The target was an ead/Ea22-like family protein from the Enterobacter cloacae complex: MSNIDKHALREAAEKALPAMQRLLMMPNDELFDEVLLNVDGDVDAANAFNLLAGPENVLALLDELEAAEKRIAEHDRKCDEQYLLGMRAGWNFGTLEDADGFDAAYASRSKLIEAERAATAGKGEAS

The starting binder was a 120-residue nanobody: QVQLQESGGGLVQAGGSLRLSCAASGSDISILYAGWYRQAPGKEREQVAGIAYSGSTEYADSVKGRFTISRDNDTVYLQMNSLKPEDTAVYYCAALIQDYSNYGLIGEYWGQGTQVTVSS

Backbone model:
């Protein structure tokens, strides 16, 4: 299992972008620009990014994107299913005058949503 | 995973009785609605009985007074009395179940079907 260090890749890209821009704008005559006095630093930043953005990491990112797209599609399908099943359950509650079933299902689902929101907020605060 | 497990079908003489059971498996579930359905060869599947979360019941006209649906926690039953040859069919249990261990999502589940044969 490949675990891409996205933080390291972002940092390297943030350093490399201005360095590569300066290198691309470098005049043929090296006497005109004090940026040329730091050329090795700009080359080092560009090289560090290029090593991190090599074919292996690009392929890993593409695989991760594809996996995420598949998860989103599956989630959308589940949302559609839940919408329709909720409508059917509501129809049954109404036609059978099942107020207890409606209250139980609605309240229970609402409580679970609130509990998950609280748990996610707590974990996000690293308590 | 939530699953429905049916039992109780078989061969019986006309006028006899059978009791079908449908057990829902799962760690933290609520049956919002359950029903028994049947399908005879060459016919459309039809609902014969249903039961709500509250316990309210409904029946097809063809079985009223002879069949009784009931529930006990996660098990649904169909008591079939005064059976007739026209009751011969594959019987299915189906339920809408809210699964609290799965974010409170509602699923529709079906049993495998059990054959009921009523001989004249």
């Amino acid at each position: 299992m490949s675990n891409i260090d996205k933080h390291a890749l972002r940092e390297a890209a943030e350093k490399a972008l201005p360095a590569m821009q300066r290198l691309l704008m470098m005049p043929n005559d090296e006497l005109f620009d004090e940026v040329l006095l730091n050329v090795d630093g700009d080359v080092d930043a560009a090289n560090a990014f290029n090593l991190l953005a090599g074919p292996e990491n690009v392929l890993a990112l593409l695989d991760e994107l594809e996996a995420a797209e598949k998860r989103i599609a599956e989630h959308d399908r589940k949302c559609d299913e839940q919408y329709l099943l909720g409508m059917r359950a509501g129809w049954n509650f109404g036609t059978l005058e099942d107020a207890d079933g409606f209250d139980a299902a609605y309240a229970s689902r609402s409580k679970l949503i609130e509990a998950e929101r609280a748990a996610t907020a707590g974990k996000g605060e690293a308590s | 995973q939530v699953q429905l497990q049916e039992s109780g079908g078989g061969l019986v003489q006309a006028g006899g009785s059978l009791r079908l059971s449908c057990a829902a498996s799962g760690s933290d579930i609520s049956i919002l609605y359950a029903g028994w359905y049947r399908q005879a060869p060459g016919k459309e599947r039809e609902q014969v009985a249903g039961i709500a979360y509250s316990g309210s019941t409904e029946y097809a006209d063809s079985v009223k007074g002879r069949f009784t649906i009931s529930r006990d926690n996660d098990t649904v039953y169909l008591q079939m009395n005064s059976l007739k040859p026209e009751d011969t069919a594959v019987y299915y249990c189906a339920a809408l179940i809210q699964d609290y261990s799965n974010y409170g999502l509602i699923g529709e589940y079906w049993g495998q079907g059990t054959q009921v044969t009523v001989s004249s």

The site was largely helical. The binder's CDR1 and CDR2 loops gathered around target Phe93, Leu96 and the loop residue Asp98, while CDR3 reached helical positions from target Gln82 to Glu116. Numbering is sequential along each chain, not by an antibody scheme. All structures and outcomes here were computed, and none was tested experimentally.

## Design 1: L105M

Binder Leu105, in CDR3, rested against target Gln82. When it came to L105M, predicted binding stayed about where it was. Methionine kept the same contact, suggesting that either nonpolar side chain could serve. The starting nanobody remained the current lead.

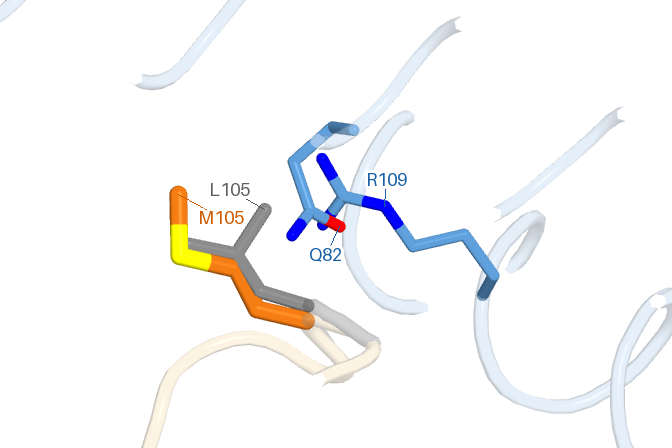
L105M beside target Gln82 and Arg109, with the old side chain gray, the new one orange and target residues blue. Each close-up shows one of several predicted models, with close polar atoms joined by dashes; some don't hold up in repeat predictions, and the text doesn't count them.

## Design 2: E58F/Y103E

Binder Glu58, in CDR2, touched target Leu96, while Tyr103, in CDR3, lay against target Arg109 and Glu116, with a backbone hydrogen bond to the arginine. Checked in silico, E58F/Y103E looked like a downgrade. No reliable binding arrangement emerged. Target Glu116 may have repelled the new glutamate, but neither mutation was tested alone.

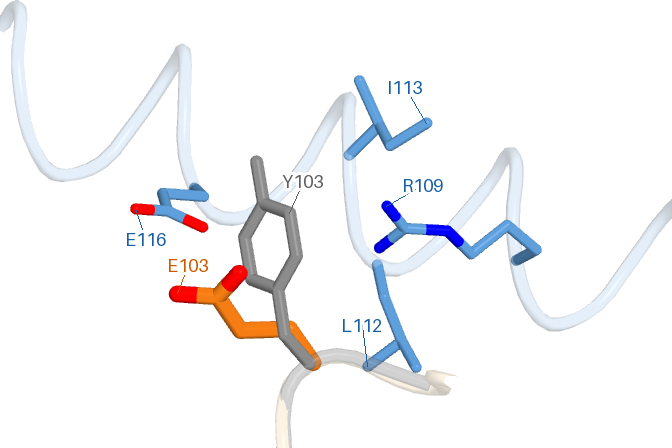
Y103E laid onto the earlier pose, near target Arg109, Leu112, Ile113 and Glu116.

## Design 3: Y100H/L105M

In CDR3, binder Tyr100 touched target Ser108, and Leu105 touched target Gln82. Compared with the current lead, Y100H/L105M produced tighter predicted binding. His100 hydrogen-bonded to the serine, while Met105 kept the glutamine contact. Since L105M alone had changed little, the histidine's polar ring was the likelier source of the gain. Both mutations were carried forward.

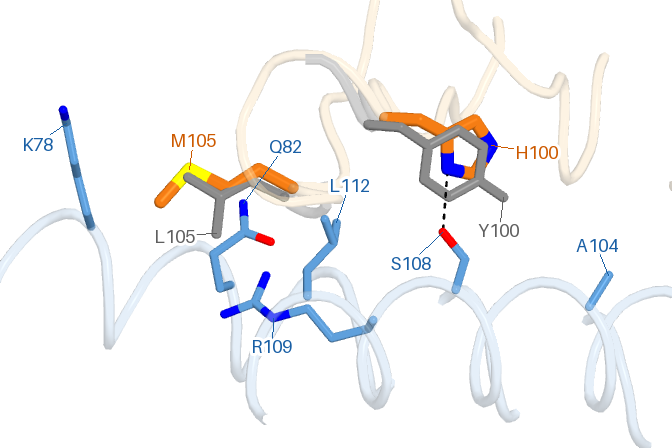
Y100H/L105M among target residues including Gln82 and Ser108.

## Design 4: Y53T

Binder Tyr53, in CDR2, covered target Asp100, Gly101 and Ala104, and its backbone hydrogen-bonded to target Asp98. With Y53T, predicted binding became far worse, and the binder could not be placed with confidence. Glycine and alanine leave a helix surface open to a broad ring, and threonine was probably too small to cover it.

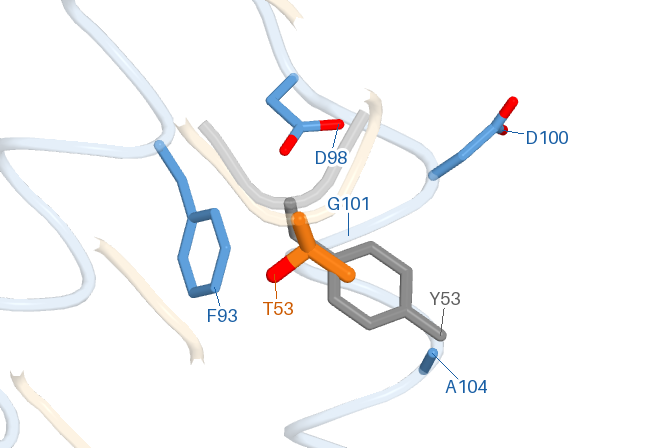
Y53T near target Asp98, Asp100, Gly101 and Ala104.

## Design 5: Y53S

Serine next replaced the same binder tyrosine over target Gly101 and Ala104. In silico, Y53S looked like a step down. Its placement was also uncertain. Loss of the ring was again a plausible cause, although this did not explain why serine cost less than threonine.

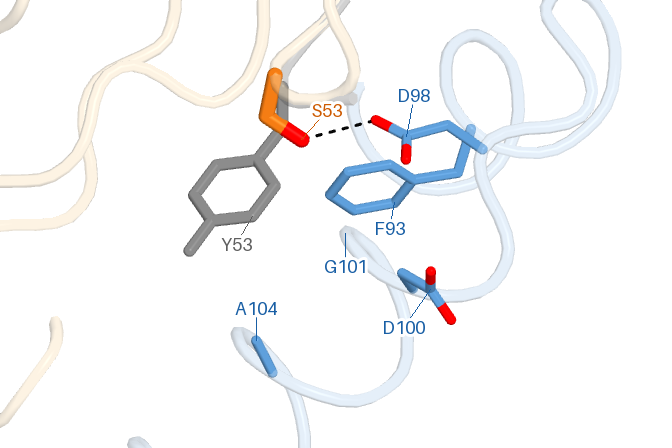
Y53S near target Phe93, Asp98, Gly101 and Ala104.

## Design 6: A52V/Q98K/I106Y

Binder Ala52, in CDR2, touched target Leu96 and Asp98. In CDR3, Gln98 hydrogen-bonded to the backbone of target Ala105, and Ile106 met target Gln82 and Leu85. Against the current lead, A52V/Q98K/I106Y produced far looser predicted binding. No dependable complex emerged. Crowding or a lost hydrogen bond could have contributed, but the effects could not be separated.

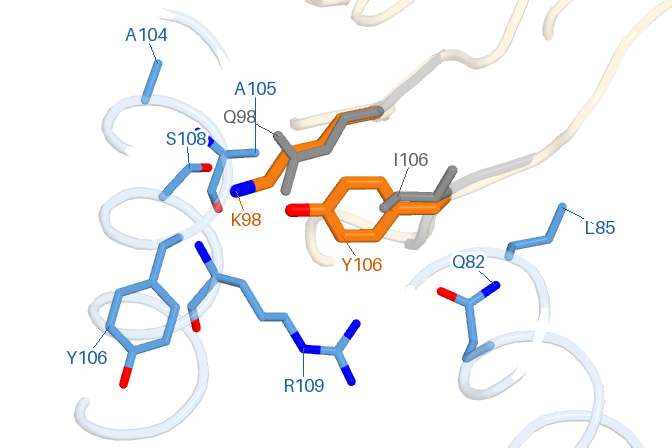
I106Y and Q98K laid onto the earlier pose, near target Gln82, Leu85 and Ala105.

## Design 7: Y103M

In the current lead, binder Tyr103 lay against target Arg109, Leu112, Ile113 and Glu116. When it came to Y103M, predicted binding improved. Methionine touched target Leu112 and Glu116, and its backbone regained the hydrogen bond to target Arg109. A flexible nonpolar chain may have let the loop settle better against the helix. This design became the current lead.

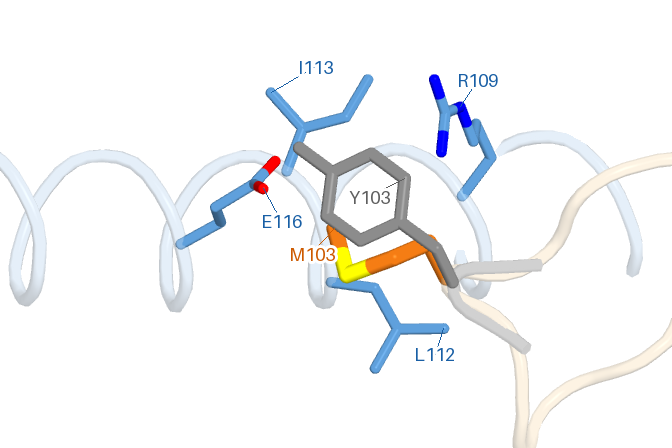
Y103M beside target Arg109, Leu112, Ile113 and Glu116.

## Design 8: S54D

Binder Ser54, in CDR2, hydrogen-bonded to target Asp98 through its backbone and side chain. Checked computationally, S54D looked like a large downgrade. Asp54 found no stable partner, the binder shifted, and its Tyr33 and Glu58 lost contact with target Asn92 and Leu96, respectively. Replacing a hydroxyl donor with a negative charge probably turned attraction into repulsion.

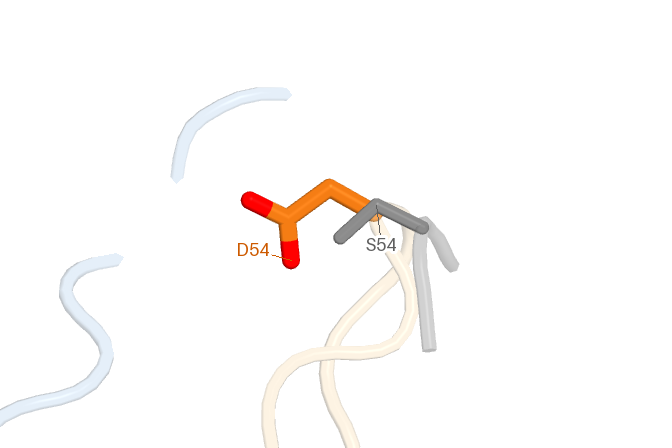
S54D with the old binder laid onto the new pose and no target residue close enough to draw.

## Design 9: L32V

Binder Leu32, in CDR1, touched target Phe93 and Ala105. Relative to the current lead, L32V produced looser predicted binding. Valine retained only the phenylalanine contact, and binder Ile106 lost touch with target Leu85. The shorter side chain apparently could not span this nonpolar patch.

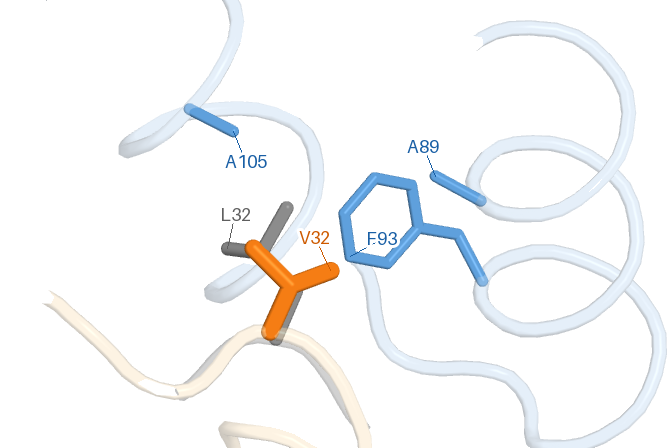
L32V near target Ala89, Phe93 and Ala105.

## Design 10: Y33V

Binder Tyr33, also in CDR1, rested on target Asn92 and Leu96. With Y33V, predicted binding fell sharply. The complex was too uncertain to assign contacts, but valine probably lacked the ring's reach and surface.

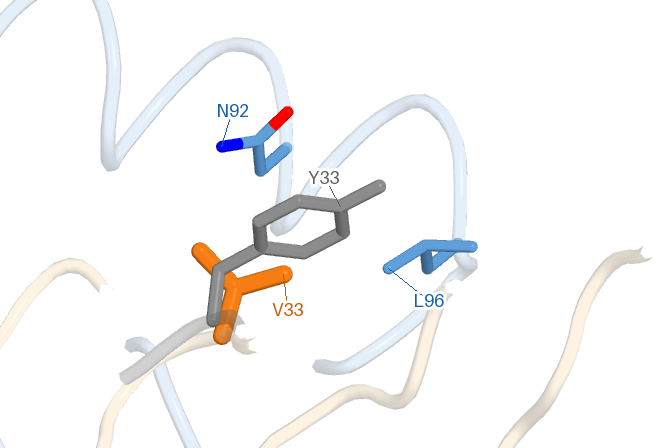
Y33V beside target Asn92 and Leu96.

## Design 11: Y33D/Y53V

This design replaced binder Tyr33, over target Asn92 and Leu96, together with Tyr53, over the patch around target Gly101. In silico, Y33D/Y53V looked like a severe downgrade. No convincing pose was found, consistent with the earlier losses on removing either ring.

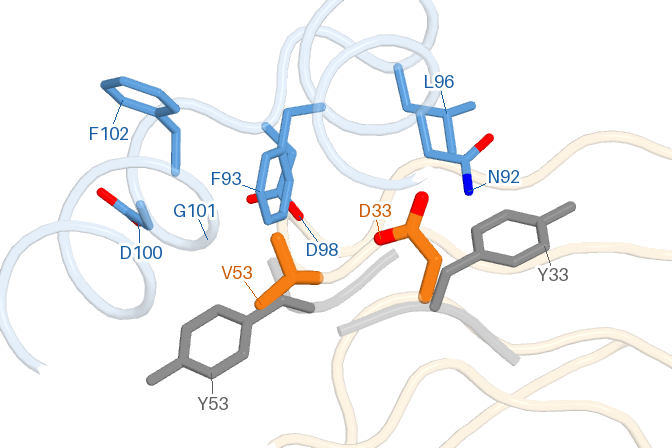
Y33D/Y53V laid onto the earlier pose, near target Asn92, Leu96, Asp98 and Gly101.

## Design 12: Y33S/Y53L/L96T

The same tyrosines changed alongside the binder's own Leu96, a CDR3 residue touching target Arg88 and Ala89. Compared with the current lead, Y33S/Y53L/L96T produced much weaker predicted binding. The binder's position was unresolved. Lost aromatic packing was again a likely factor, while the share due to L96T remained unknown.

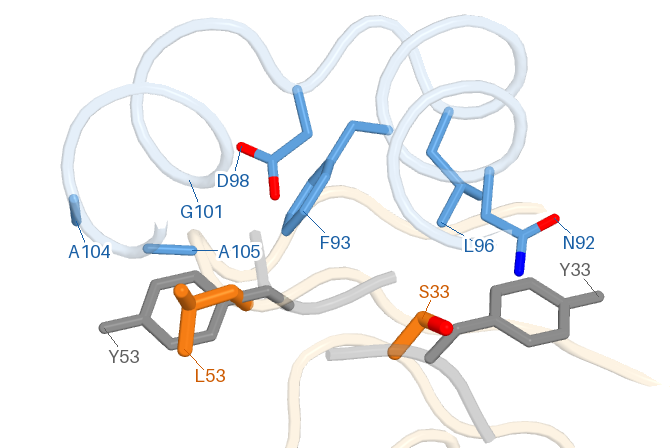
Y33S and Y53L near target Asn92, Leu96, Gly101 and Ala104.

## Design 13: G104N

Binder Gly104, in CDR3, only grazed target Arg109 and Leu112. When it came to G104N, predicted binding became far worse. Asparagine touched target Leu112 and hydrogen-bonded to the backbone of target Ser108, and binder Gln98 also bonded to that serine. However, binder His100 lost its bond there, and Met103 lost its packing against target Leu112 and Glu116. The added side chain seemingly made contacts at its neighbors' expense.

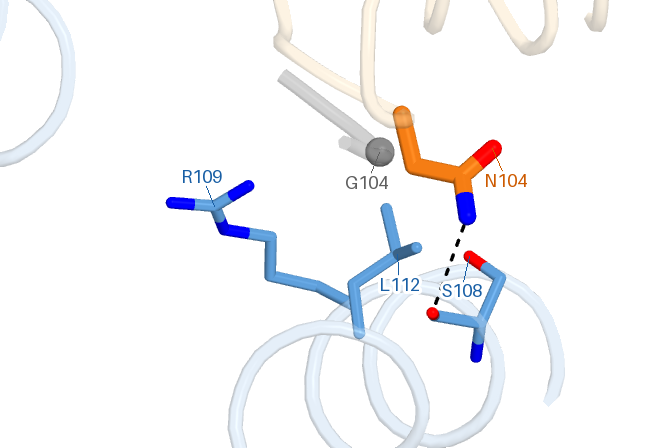
G104N beside target Ser108, Arg109 and Leu112.

## Design 14: A52G/M103L/I106L

Binder Ala52 touched target Leu96 and Asp98, Met103 met target Arg109, Leu112 and Glu116, and Ile106 met target Gln82 and Leu85. Checked in silico, A52G/M103L/I106L looked like an upgrade.

Both leucines preserved their predecessors' packing and backbone hydrogen bonds, while Gly52 made only glancing contact. Binder Ser56 now lay against target Leu96 and hydrogen-bonded to its backbone, and binder Leu96 traded target Arg88 for Leu85. Removing the alanine methyl may have let CDR2 settle closer, but no single mutation could be credited. All three entered the current lead.

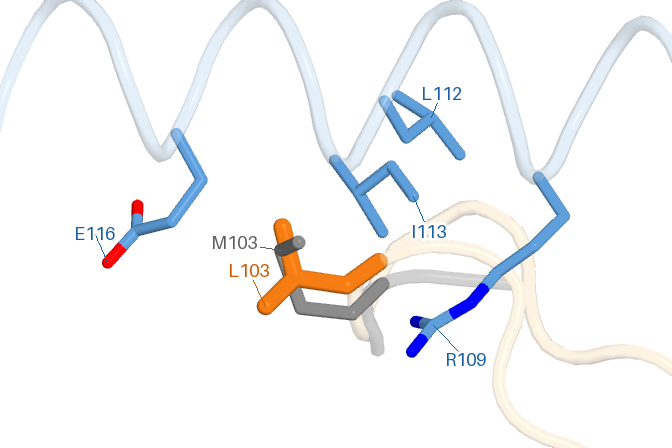
M103L beside target Arg109, Leu112, Ile113 and Glu116.

## Design 15: E58K/G104D

Binder Glu58 touched target Leu96, and Gly104 skimmed target Arg109 and Leu112. Against the current lead, E58K/G104D produced far looser predicted binding. Lys58 formed a salt bridge with target Glu97, as did Asp104 with target Lys78, and binder Tyr33 gained a hydrogen bond to target Asn92. Yet binder Gln98 and His100 lost their hydrogen bonds, and Tyr53 left target Asp100. The new charge pairs apparently could not repay that disruption.

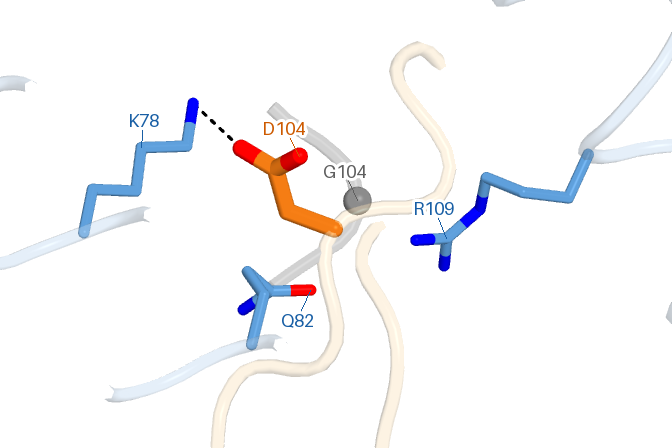
G104D near target Lys78, Gln82 and Arg109, with the old binder laid onto the new pose.

## Design 16: S56A/T57S/L106Q

In CDR2, binder Ser56 hydrogen-bonded to target Leu96, which Thr57 only brushed, while in CDR3, Leu106 met target Gln82 and Leu85. Computationally, S56A/T57S/L106Q looked like a step backward. Ala56 kept the packing but lost the hydrogen bond, whereas Ser57 and Gln106 retained the earlier contacts. The missing hydroxyl, or a polar amide against target Leu85, might explain the loss.

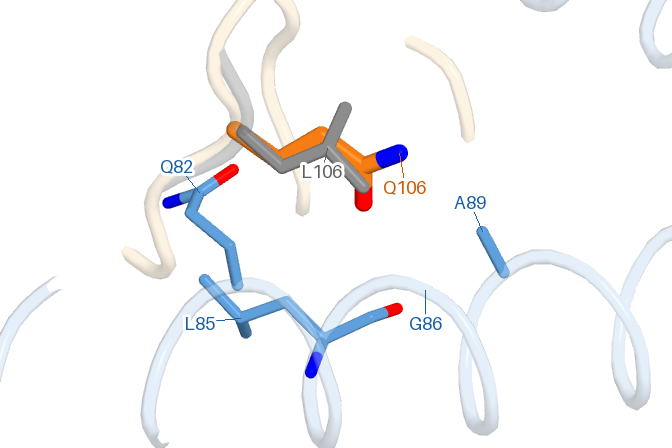
L106Q near target Gln82, Leu85, Gly86 and Ala89.

## Design 17: I51F/M105S

Binder Ile51, in CDR2, scarcely reached target Leu96, and Met105 rested on target Gln82. Compared with the current lead, I51F/M105S produced weaker predicted binding. Phe51 had no consistent target contact, and Ser105 merely grazed target Gln82 and Arg109. Reduced packing at 105 or extra bulk at 51 could have been responsible.

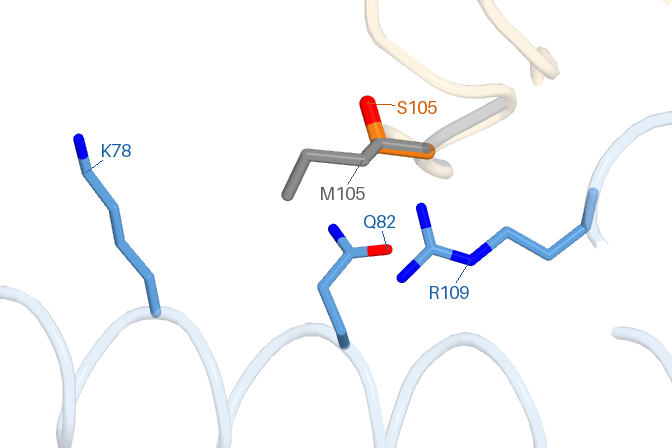
M105S near target Lys78, Gln82 and Arg109.

## Design 18: L32P

Binder Leu32 still bridged target Phe93 and Ala105. With L32P, predicted binding worsened. Proline touched only the phenylalanine, and binder Tyr53 lost contact with target Asp100. Like valine, proline probably lacked reach, and it may also have constrained the backbone.

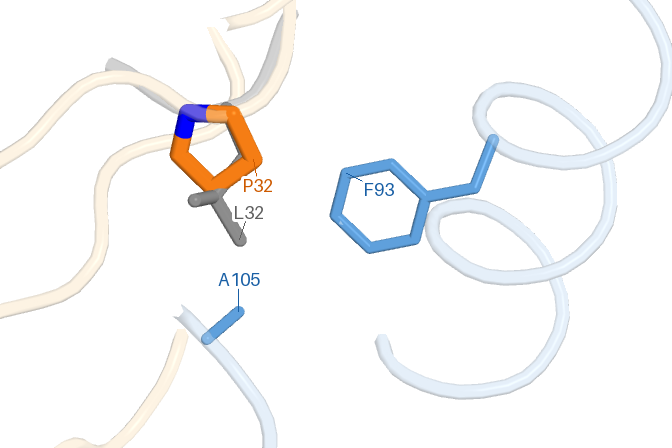
L32P beside target Phe93 and Ala105.

## The resulting binder

Design 14 was the best overall, differing from the start by A52G/Y100H/Y103L/L105M/I106L: QVQLQESGGGLVQAGGSLRLSCAASGSDISILYAGWYRQAPGKEREQVAGIGYSGSTEYADSVKGRFTISRDNDTVYLQMNSLKPEDTAVYYCAALIQDHSNLGMLGEYWGQGTQVTVSS

Its predicted binding was far better than that of the starting nanobody, with moderate confidence in the modelled interface.

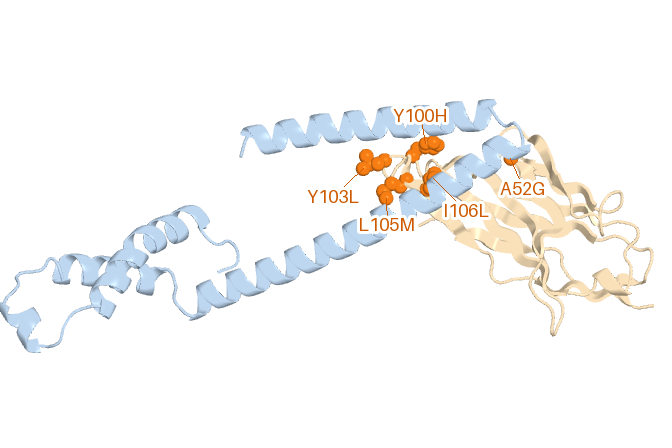
The final complex, with the target pale blue, the binder pale orange and side chains that differ from the start as orange spheres.

In CDR1 and CDR2, the predictions favored leucine at binder position 32 to span target Phe93 and Ala105, and tyrosine rings at 33 and 53 to cover the surfaces around target Leu96 and Gly101. Small hydroxyl side chains at 54 and 56 suited target Asp98 and the backbone of target Leu96, with glycine accommodated at 52.

In CDR3, they favored hydrogen bonding from binder Gln98 and His100 to target Ala105 and Ser108, and nonpolar, nonaromatic side chains at 96, 103, 105 and 106, although several of these positions were varied only in combination. Binder Glu108 kept its salt bridge to target Arg88 but was never mutated.

The predictions argued against shortening binder Leu32, removing the rings at 33 or 53, placing an acid opposite target Asp98, or enlarging binder Gly104, even when doing so created new contacts.